Side-chain changes in a minibinder against a Legionellales phosphatase

The target is a phosphatase from Legionellales, possibly a single domain of it.

Target sequence: MKRLFYFLILSFFLVGQSSSDTIDNYMNIVHNIPRMEMKADVDSQSWSRSARNVLILTSESIGESLTLANNAAAKTGNPFFCLPPEVALDGKLLNDLIQQTYNEISSNPSDKNKMTVSQVALIGIMKRYPCKA

Starting binder: DERSERLFFRFQRAAPFYLRHLLDLYKVLKSLRPDFSDDAREIAFQVLGRIGRRFSEFVEENGGEDLEDYRSLFRDLVGQLREEIDEFDRESQ

Co-folded model of the target and the binder:
């Protein structure tokens, strides 16, 4: 009870802050997963499992939002991207694509690390699944 | 073991904070297509509402002791995102 209550109070305070989810934060989680998985202790193993869940949750939320947005844009004949019929923007696909897109962006690290996860995801999807003409 | 559960709860309690990407997505979509803002706004709140329901169900399935506090956090997040979207829209006009 008290531990959960403290976490809820702290989370409420953090939720009240105006901040962006930067690609730098996302990639720091990505880079730390293999390091923590290699450690034998329980805390490192638990951290790596939770970190993987956070990345997938983030990616799933972005994919769901972009799918809905693209469907809405397509109704006016102007989609943001064009998926093949068999492709869905699920969490695993987007998690991989976000990492690939970050590594492919040629901007210097100080500029690209300020980009948001959502911005990197959209860039990657539009590059990989462009609409013709 | 108890330490592992505490780390797991920390990630679950911080998940609404990590969902800030919905606001970021609204901003990038509006920046690309200013006329799309009403659709992007509705989509952002629709997705956030669904995620809030999934977290409430998870809390309920795993004990549920502070379920109303958790629901209150998500209601506050919705209100905050609405205010920030409205402010962004005013500043971009």
């Amino acid at each position: 009870m008290k531990r959960l209550f403290y976490f809820l109070i702290l989370s409420f305070f953090l939720v009240g802050q105006s901040s962006s989810d930067t690609i730098d934060n996302y990639m720091n989680i990505v880079h730390n997963i293999p390091r923590m998985e290699m450690k034998a202790d329980v805390d490192s193993q638990s951290w790596s499992r939770s970190a993987r869940n956070v990345l997938i949750l983030t990616s799933e939320s972005i994919g769901e939002s972009l799918t809905l947005a693209n469907n809405a844009a397509a109704k006016t004949g102007n989609p943001f991207f064009c998926l093949p019929p068999e492709v869905a923007l699920d969490g695993k696909l987007l998690n991989d694509l976000i990492q690939q897109t970050y590594n492919e962006i040629s901007s210097n690290p100080s500029d690209k690390n300020k980009m948001t996860v959502s911005q990197v995801a959209l860039i990657g999807i539009m590059k990989r699944y462009p609409c013709k003409a | 073991d108890e330490r592992s559960e505490r780390l797991f709860f920390r990630f679950q309690r911080a998940a609404p904070f990590y969902l800030r990407h919905l606001l970021d997505l609204y901003k990038v979509l509006k920046s690309l297509r200013p006329d799309f803002s009403d659709d992007a706004r509705e989509i952002a709140f629709q997705v956030l509402g669904r995620i809030g329901r999934r977290f409430s169900e998870f809390v309920e399935e795993n004990g549920g002791e502070d379920l109303e506090d958790y629901r209150s956090l998500f209601r506050d997040l919705v209100g905050q995102l609405r205010e920030e979207i409205d402010e962004f829209d005013r500043e971009s006009q």

All structures and binding outcomes here are computed predictions, and none comes from an assay.

Trial 1. The starting binder is the first reference, the design to beat. R33->I replaces a binder loop arginine that hydrogen-bonds to target N78 and the P79 backbone and rests against F80. With it in place, predicted engagement is far worse than for the reference. No reliable pose emerges, possibly because isoleucine's side chain cannot donate those hydrogen bonds.

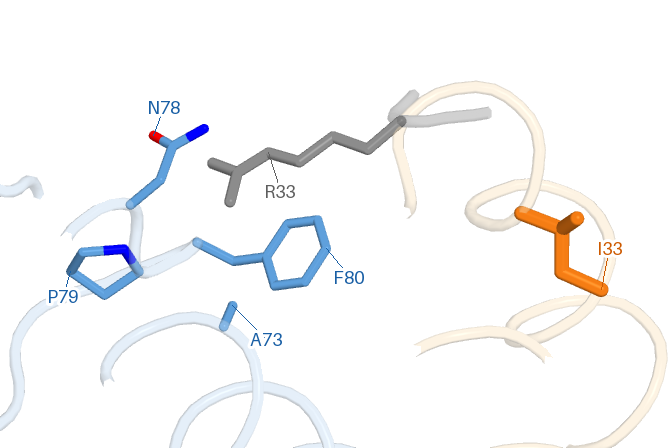
R33->I laid onto the earlier pose near target N78, P79 and F80, with the old side chain gray, the new orange and target residues blue. In every panel, a dashed line is a polar contact in that particular model; a bond that most other predictions lack is treated as absent in the text.

Trial 2. R20->Q and H21->L alter the binder's first helix. R20 hydrogen-bonds to the target's S19 backbone, while H21 touches target T58 and I62 and bonds through its backbone to S118. The pair enhances predicted affinity and becomes the reference. In a shifted pose, Q20 meets target D21, and L21 stays on T58 and I62. Leucine may suit this largely nonpolar patch, though neither change is tested alone.

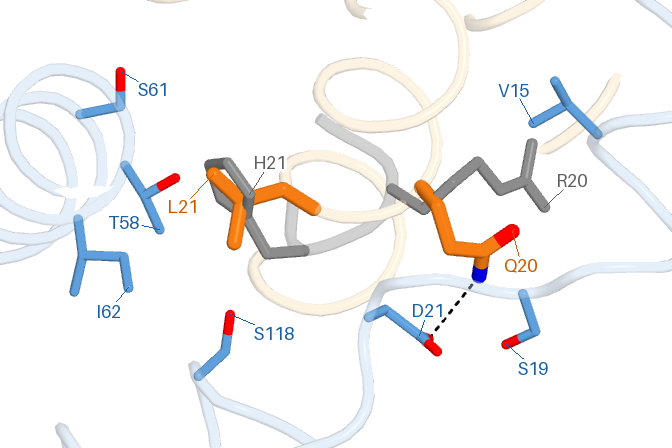
R20->Q and H21->L beside target S19, D21, T58, I62 and S118.

Trial 3. R33->Y replaces the arginine bonded to the backbone of target N78 and P79. This binder is predicted to bind far more weakly than the reference. Its placement is uncertain, and a rigid aromatic ring probably cannot reproduce arginine's reach and bonding.

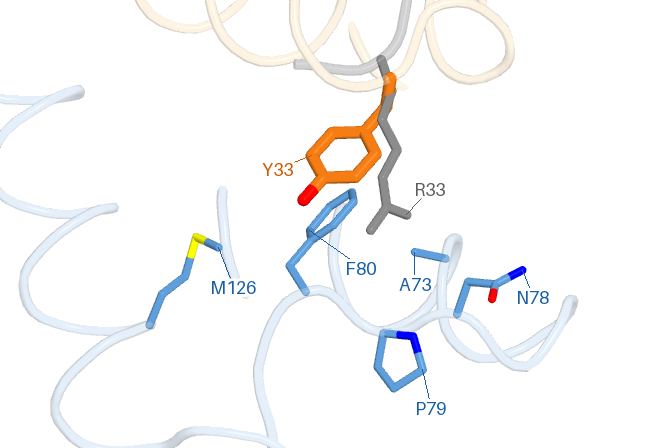
R33->Y near target N78, P79 and F80.

Trial 4. Q12->W, L21->A, D24->E and R33->M come together. Binder Q12 has no stable contact, L21 touches target T58 and I62, D24 lies by target D21 and T116, and R33 holds the N78–F80 loop. Modelled engagement is far worse than for the reference. No dependable pose forms; losing arginine's bonds and leucine's bulk could both contribute.

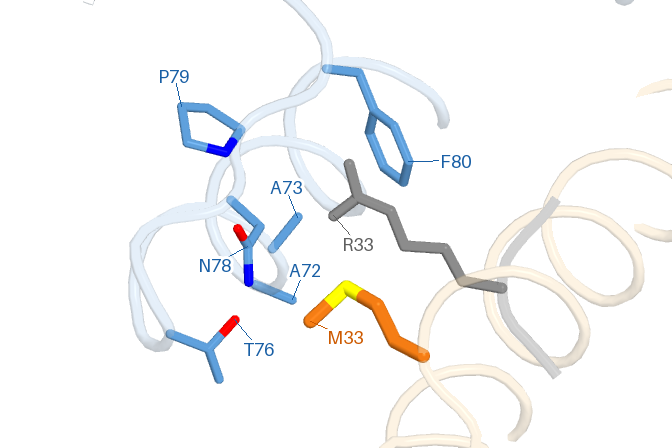
R33->M near target T76, N78, P79 and F80.

Trial 5. R33->M alone replaces the arginine at the target's N78–F80 loop. The substitution sharply reduces predicted affinity. Methionine touches target A69 and F80 but makes no hydrogen bonds, and binder V28 leaves target Q119 and L122. A long, flexible side chain is apparently insufficient without a polar tip.

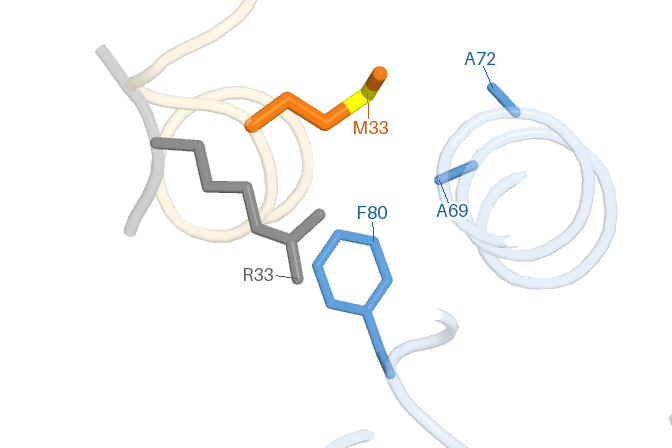
R33->M near target A69, A72 and F80, with the old binder laid onto the new pose.

Trial 6. F17->W enlarges a first-helix ring that touches target S20 and T58. This binder is expected to bind more strongly and becomes the reference. W17 contacts target F12 and T58, and the shifted pose brings binder Y18 against target S61 and binder F55 against target F5. The broader ring plausibly buries more nonpolar surface.

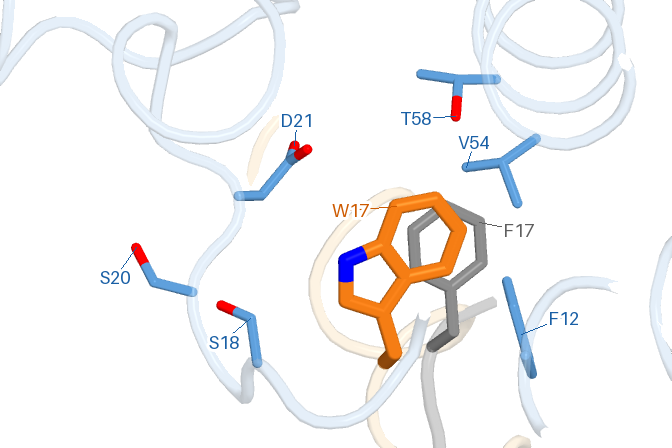
F17->W near target F12, S20, V54 and T58, with the old binder laid onto the new pose.

Trial 7. L32->Q replaces a first-helix leucine against target F80 and M126, and Y70->K a third-helix residue with no lasting target contact. With both in place, the model engages the target less well than the reference. Q32 keeps both neighbors and adds target L122. An amide may fit poorly among these hydrophobic residues, but Y70->K could equally be responsible.

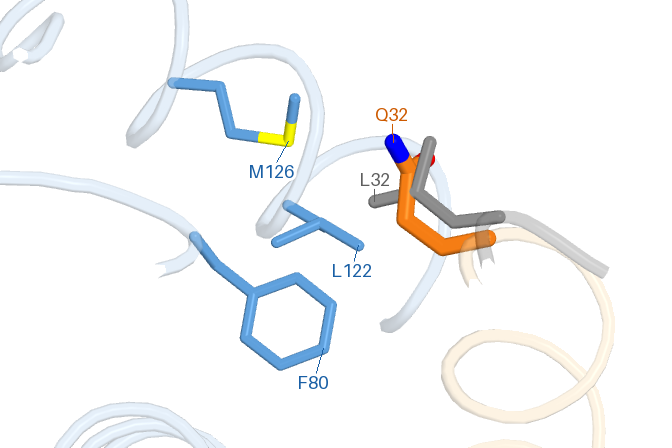
L32->Q beside target F80, L122 and M126.

Trial 8. F11->L and L32->S shrink binder side chains that touch target I9 and the F80/M126 pair, respectively. The substitutions are roughly neutral for predicted affinity, and the reference stays. L11 only grazes target I9 and F13, and S32 grazes F80 and L122. These contacts seem dispensable, so polarity at binder position 32 cannot by itself explain trial 7.

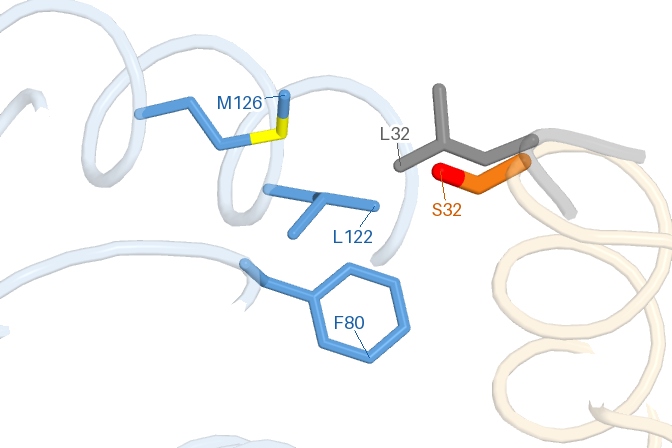
L32->S beside target F80, L122 and M126.

Trial 9. E5->I, L25->T, R33->I and F58->Y are combined. Binder E5 has no regular partner, L25 touches target I62, S65, L66 and S118, R33 bonds to the N78–F80 loop, and F58 touches target K2. Computed binding is far weaker than for the reference. The pose is unresolved, as with R33->I alone, so that change may suffice to explain the loss.

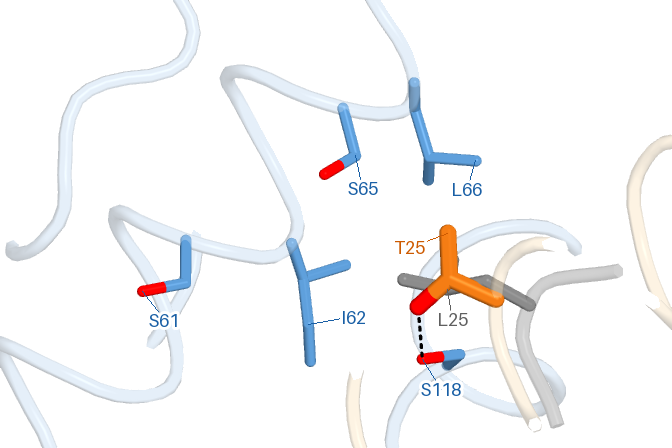
L25->T near target I62, S65, L66 and S118.

Trial 10. I43->L and F58->R alter the binder's second helix, where I43 sits against target S65, L68 and A69, and F58 against K2. With these in place, predicted engagement is far worse than for the reference. L43 loses S65, and R58 finds no stable partner. Leucine's different branching may fit badly, or arginine may be unwelcome near the target's lysine; the trial cannot separate them.

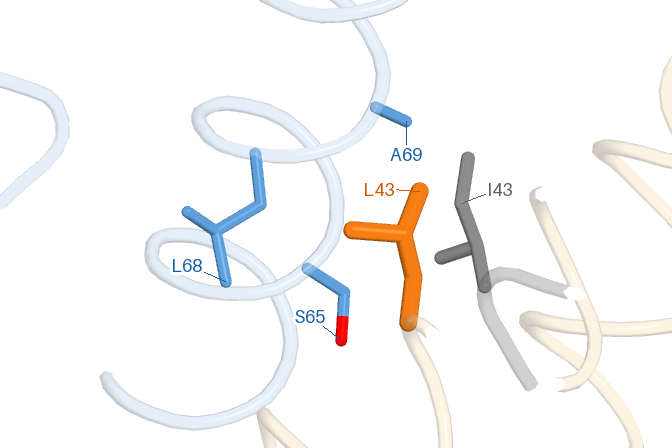
I43->L beside target S65, L68 and A69.

Trial 11. Q46->R lengthens a second-helix side chain that just brushes target L68. The substitution leaves predicted affinity about level with the reference, which stays. R46 rests against L68 but forms no salt bridge, so its charge probably adds little.

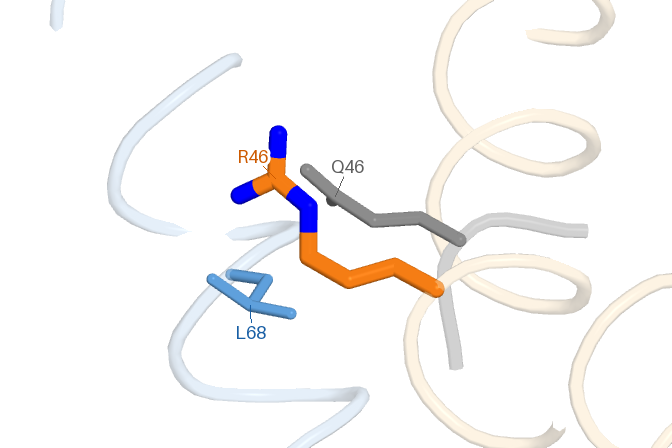
Q46->R beside target L68.

Trial 12. A14->S, L25->I, F58->Y and N62->E come together. Binder A14 touches target F12, L25 touches I62, S65, L66 and S118, F58 touches K2, and N62 has no consistent partner. This binder is predicted to bind more strongly and becomes the reference. I25 retains only target I62 and S65, while S14, Y58 and E62 make no stable target contacts. The contacts do not explain the gain, and no single change can be credited.

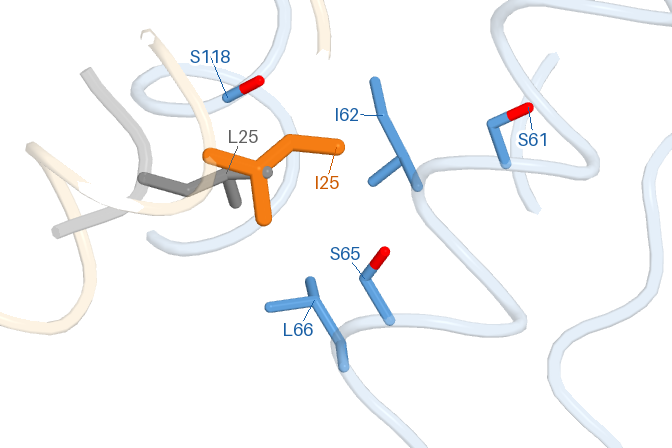
L25->I near target S61, I62, S65, L66 and S118.

Trial 13. Q46->R is applied to the new reference, whose glutamine again skims target L68. With it in place, modelled engagement is about equal, and the change is not kept. R46 leans on L68 while binder L29 leaves target A69 and F80, so small gains and losses may cancel.

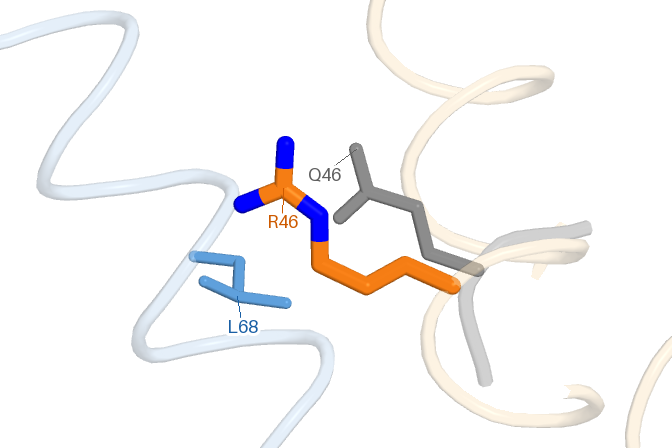
Q46->R next to target L68.

Trial 14. D24->N removes a first-helix negative charge beside target T116 and the similarly charged D21. The substitution is about neutral for predicted affinity, and the reference stays. N24 hydrogen-bonds to target D21 and, through its backbone, to S118. The chemistry looks more favorable, which suggests that the original repulsion costs little.

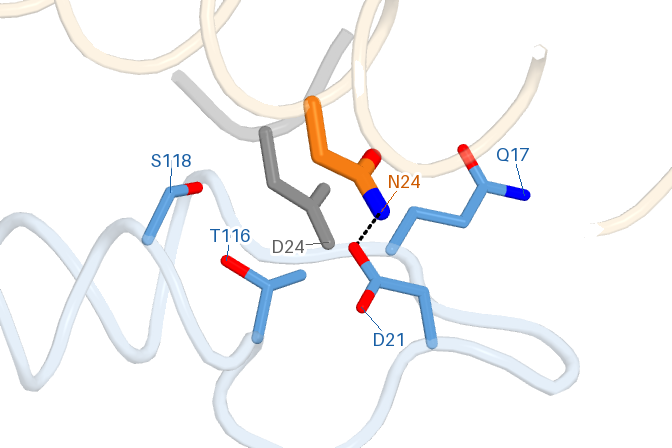
D24->N near target Q17, D21, T116 and S118.

Trial 15. F55->L alters the binder's second helix and G64->A a loop; neither residue steadily touches the target in the reference. This binder is expected to bind more weakly. Neither replacement gains a contact, and binder L32 leaves target M126. An indirect effect on core packing or loop shape is possible, but the contacts leave the cause unclear.

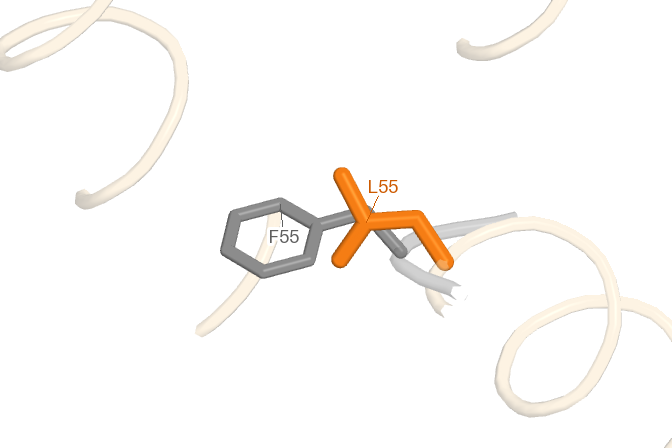
F55->L, with no target residue close enough to draw.

Trial 16. R33->M again replaces the arginine bonded to the backbone of target N78 and P79. With it in place, predicted engagement is far worse than for the reference. Methionine touches target A69 and F80 as before, and the missing hydrogen bonds remain the likeliest cause.

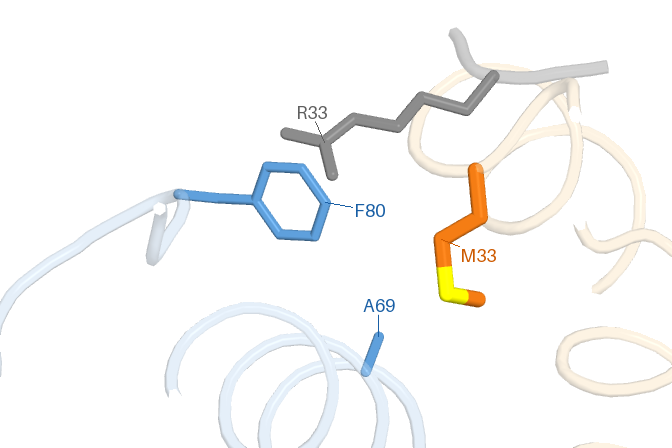
R33->M near target A69 and F80, with the old binder laid onto the new pose.

The best design comes from trial 12 and carries A14->S, F17->W, R20->Q, H21->L, L25->I, F58->Y and N62->E. Its predicted binding is far better than the starting binder's, and its interface is modelled with confidence.

Final binder: DERSERLFFRFQRSAPWYLQLLLDIYKVLKSLRPDFSDDAREIAFQVLGRIGRRFSEYVEEEGGEDLEDYRSLFRDLVGQLREEIDEFDRESQ

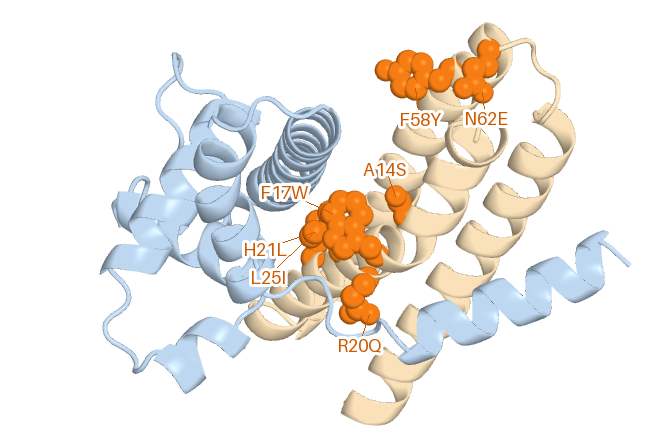
The final complex, with the target pale blue, the binder pale orange and side chains that differ from the start as orange spheres.

The predictions most clearly favor arginine at binder position 33, hydrogen-bonded to the backbone of target N78 and P79. Isoleucine, tyrosine and methionine each bring large predicted losses there.

Along the first helix, they favor tryptophan at 17, which finally lies on target S20, V54 and L57. With less direct evidence, they favor aliphatic residues at 21 and 25, over target T58, I62 and S65. Binder Y18 hydrogen-bonds to target S61, and V28 and L29 cover Q119, L122, A69 and F80.

On the second helix, binder F36 lies against target A69, A72, A73 and F80, I43 and V47 flank S65, and R50 forms a salt bridge with E64. None of these is tested alone.

Binder positions 24 and 46 tolerate asparagine and arginine, respectively, without predicted gain. Beyond replacing R33, the predictions argue against pairing I43->L with F58->R, L32->Q with Y70->K, or F55->L with G64->A.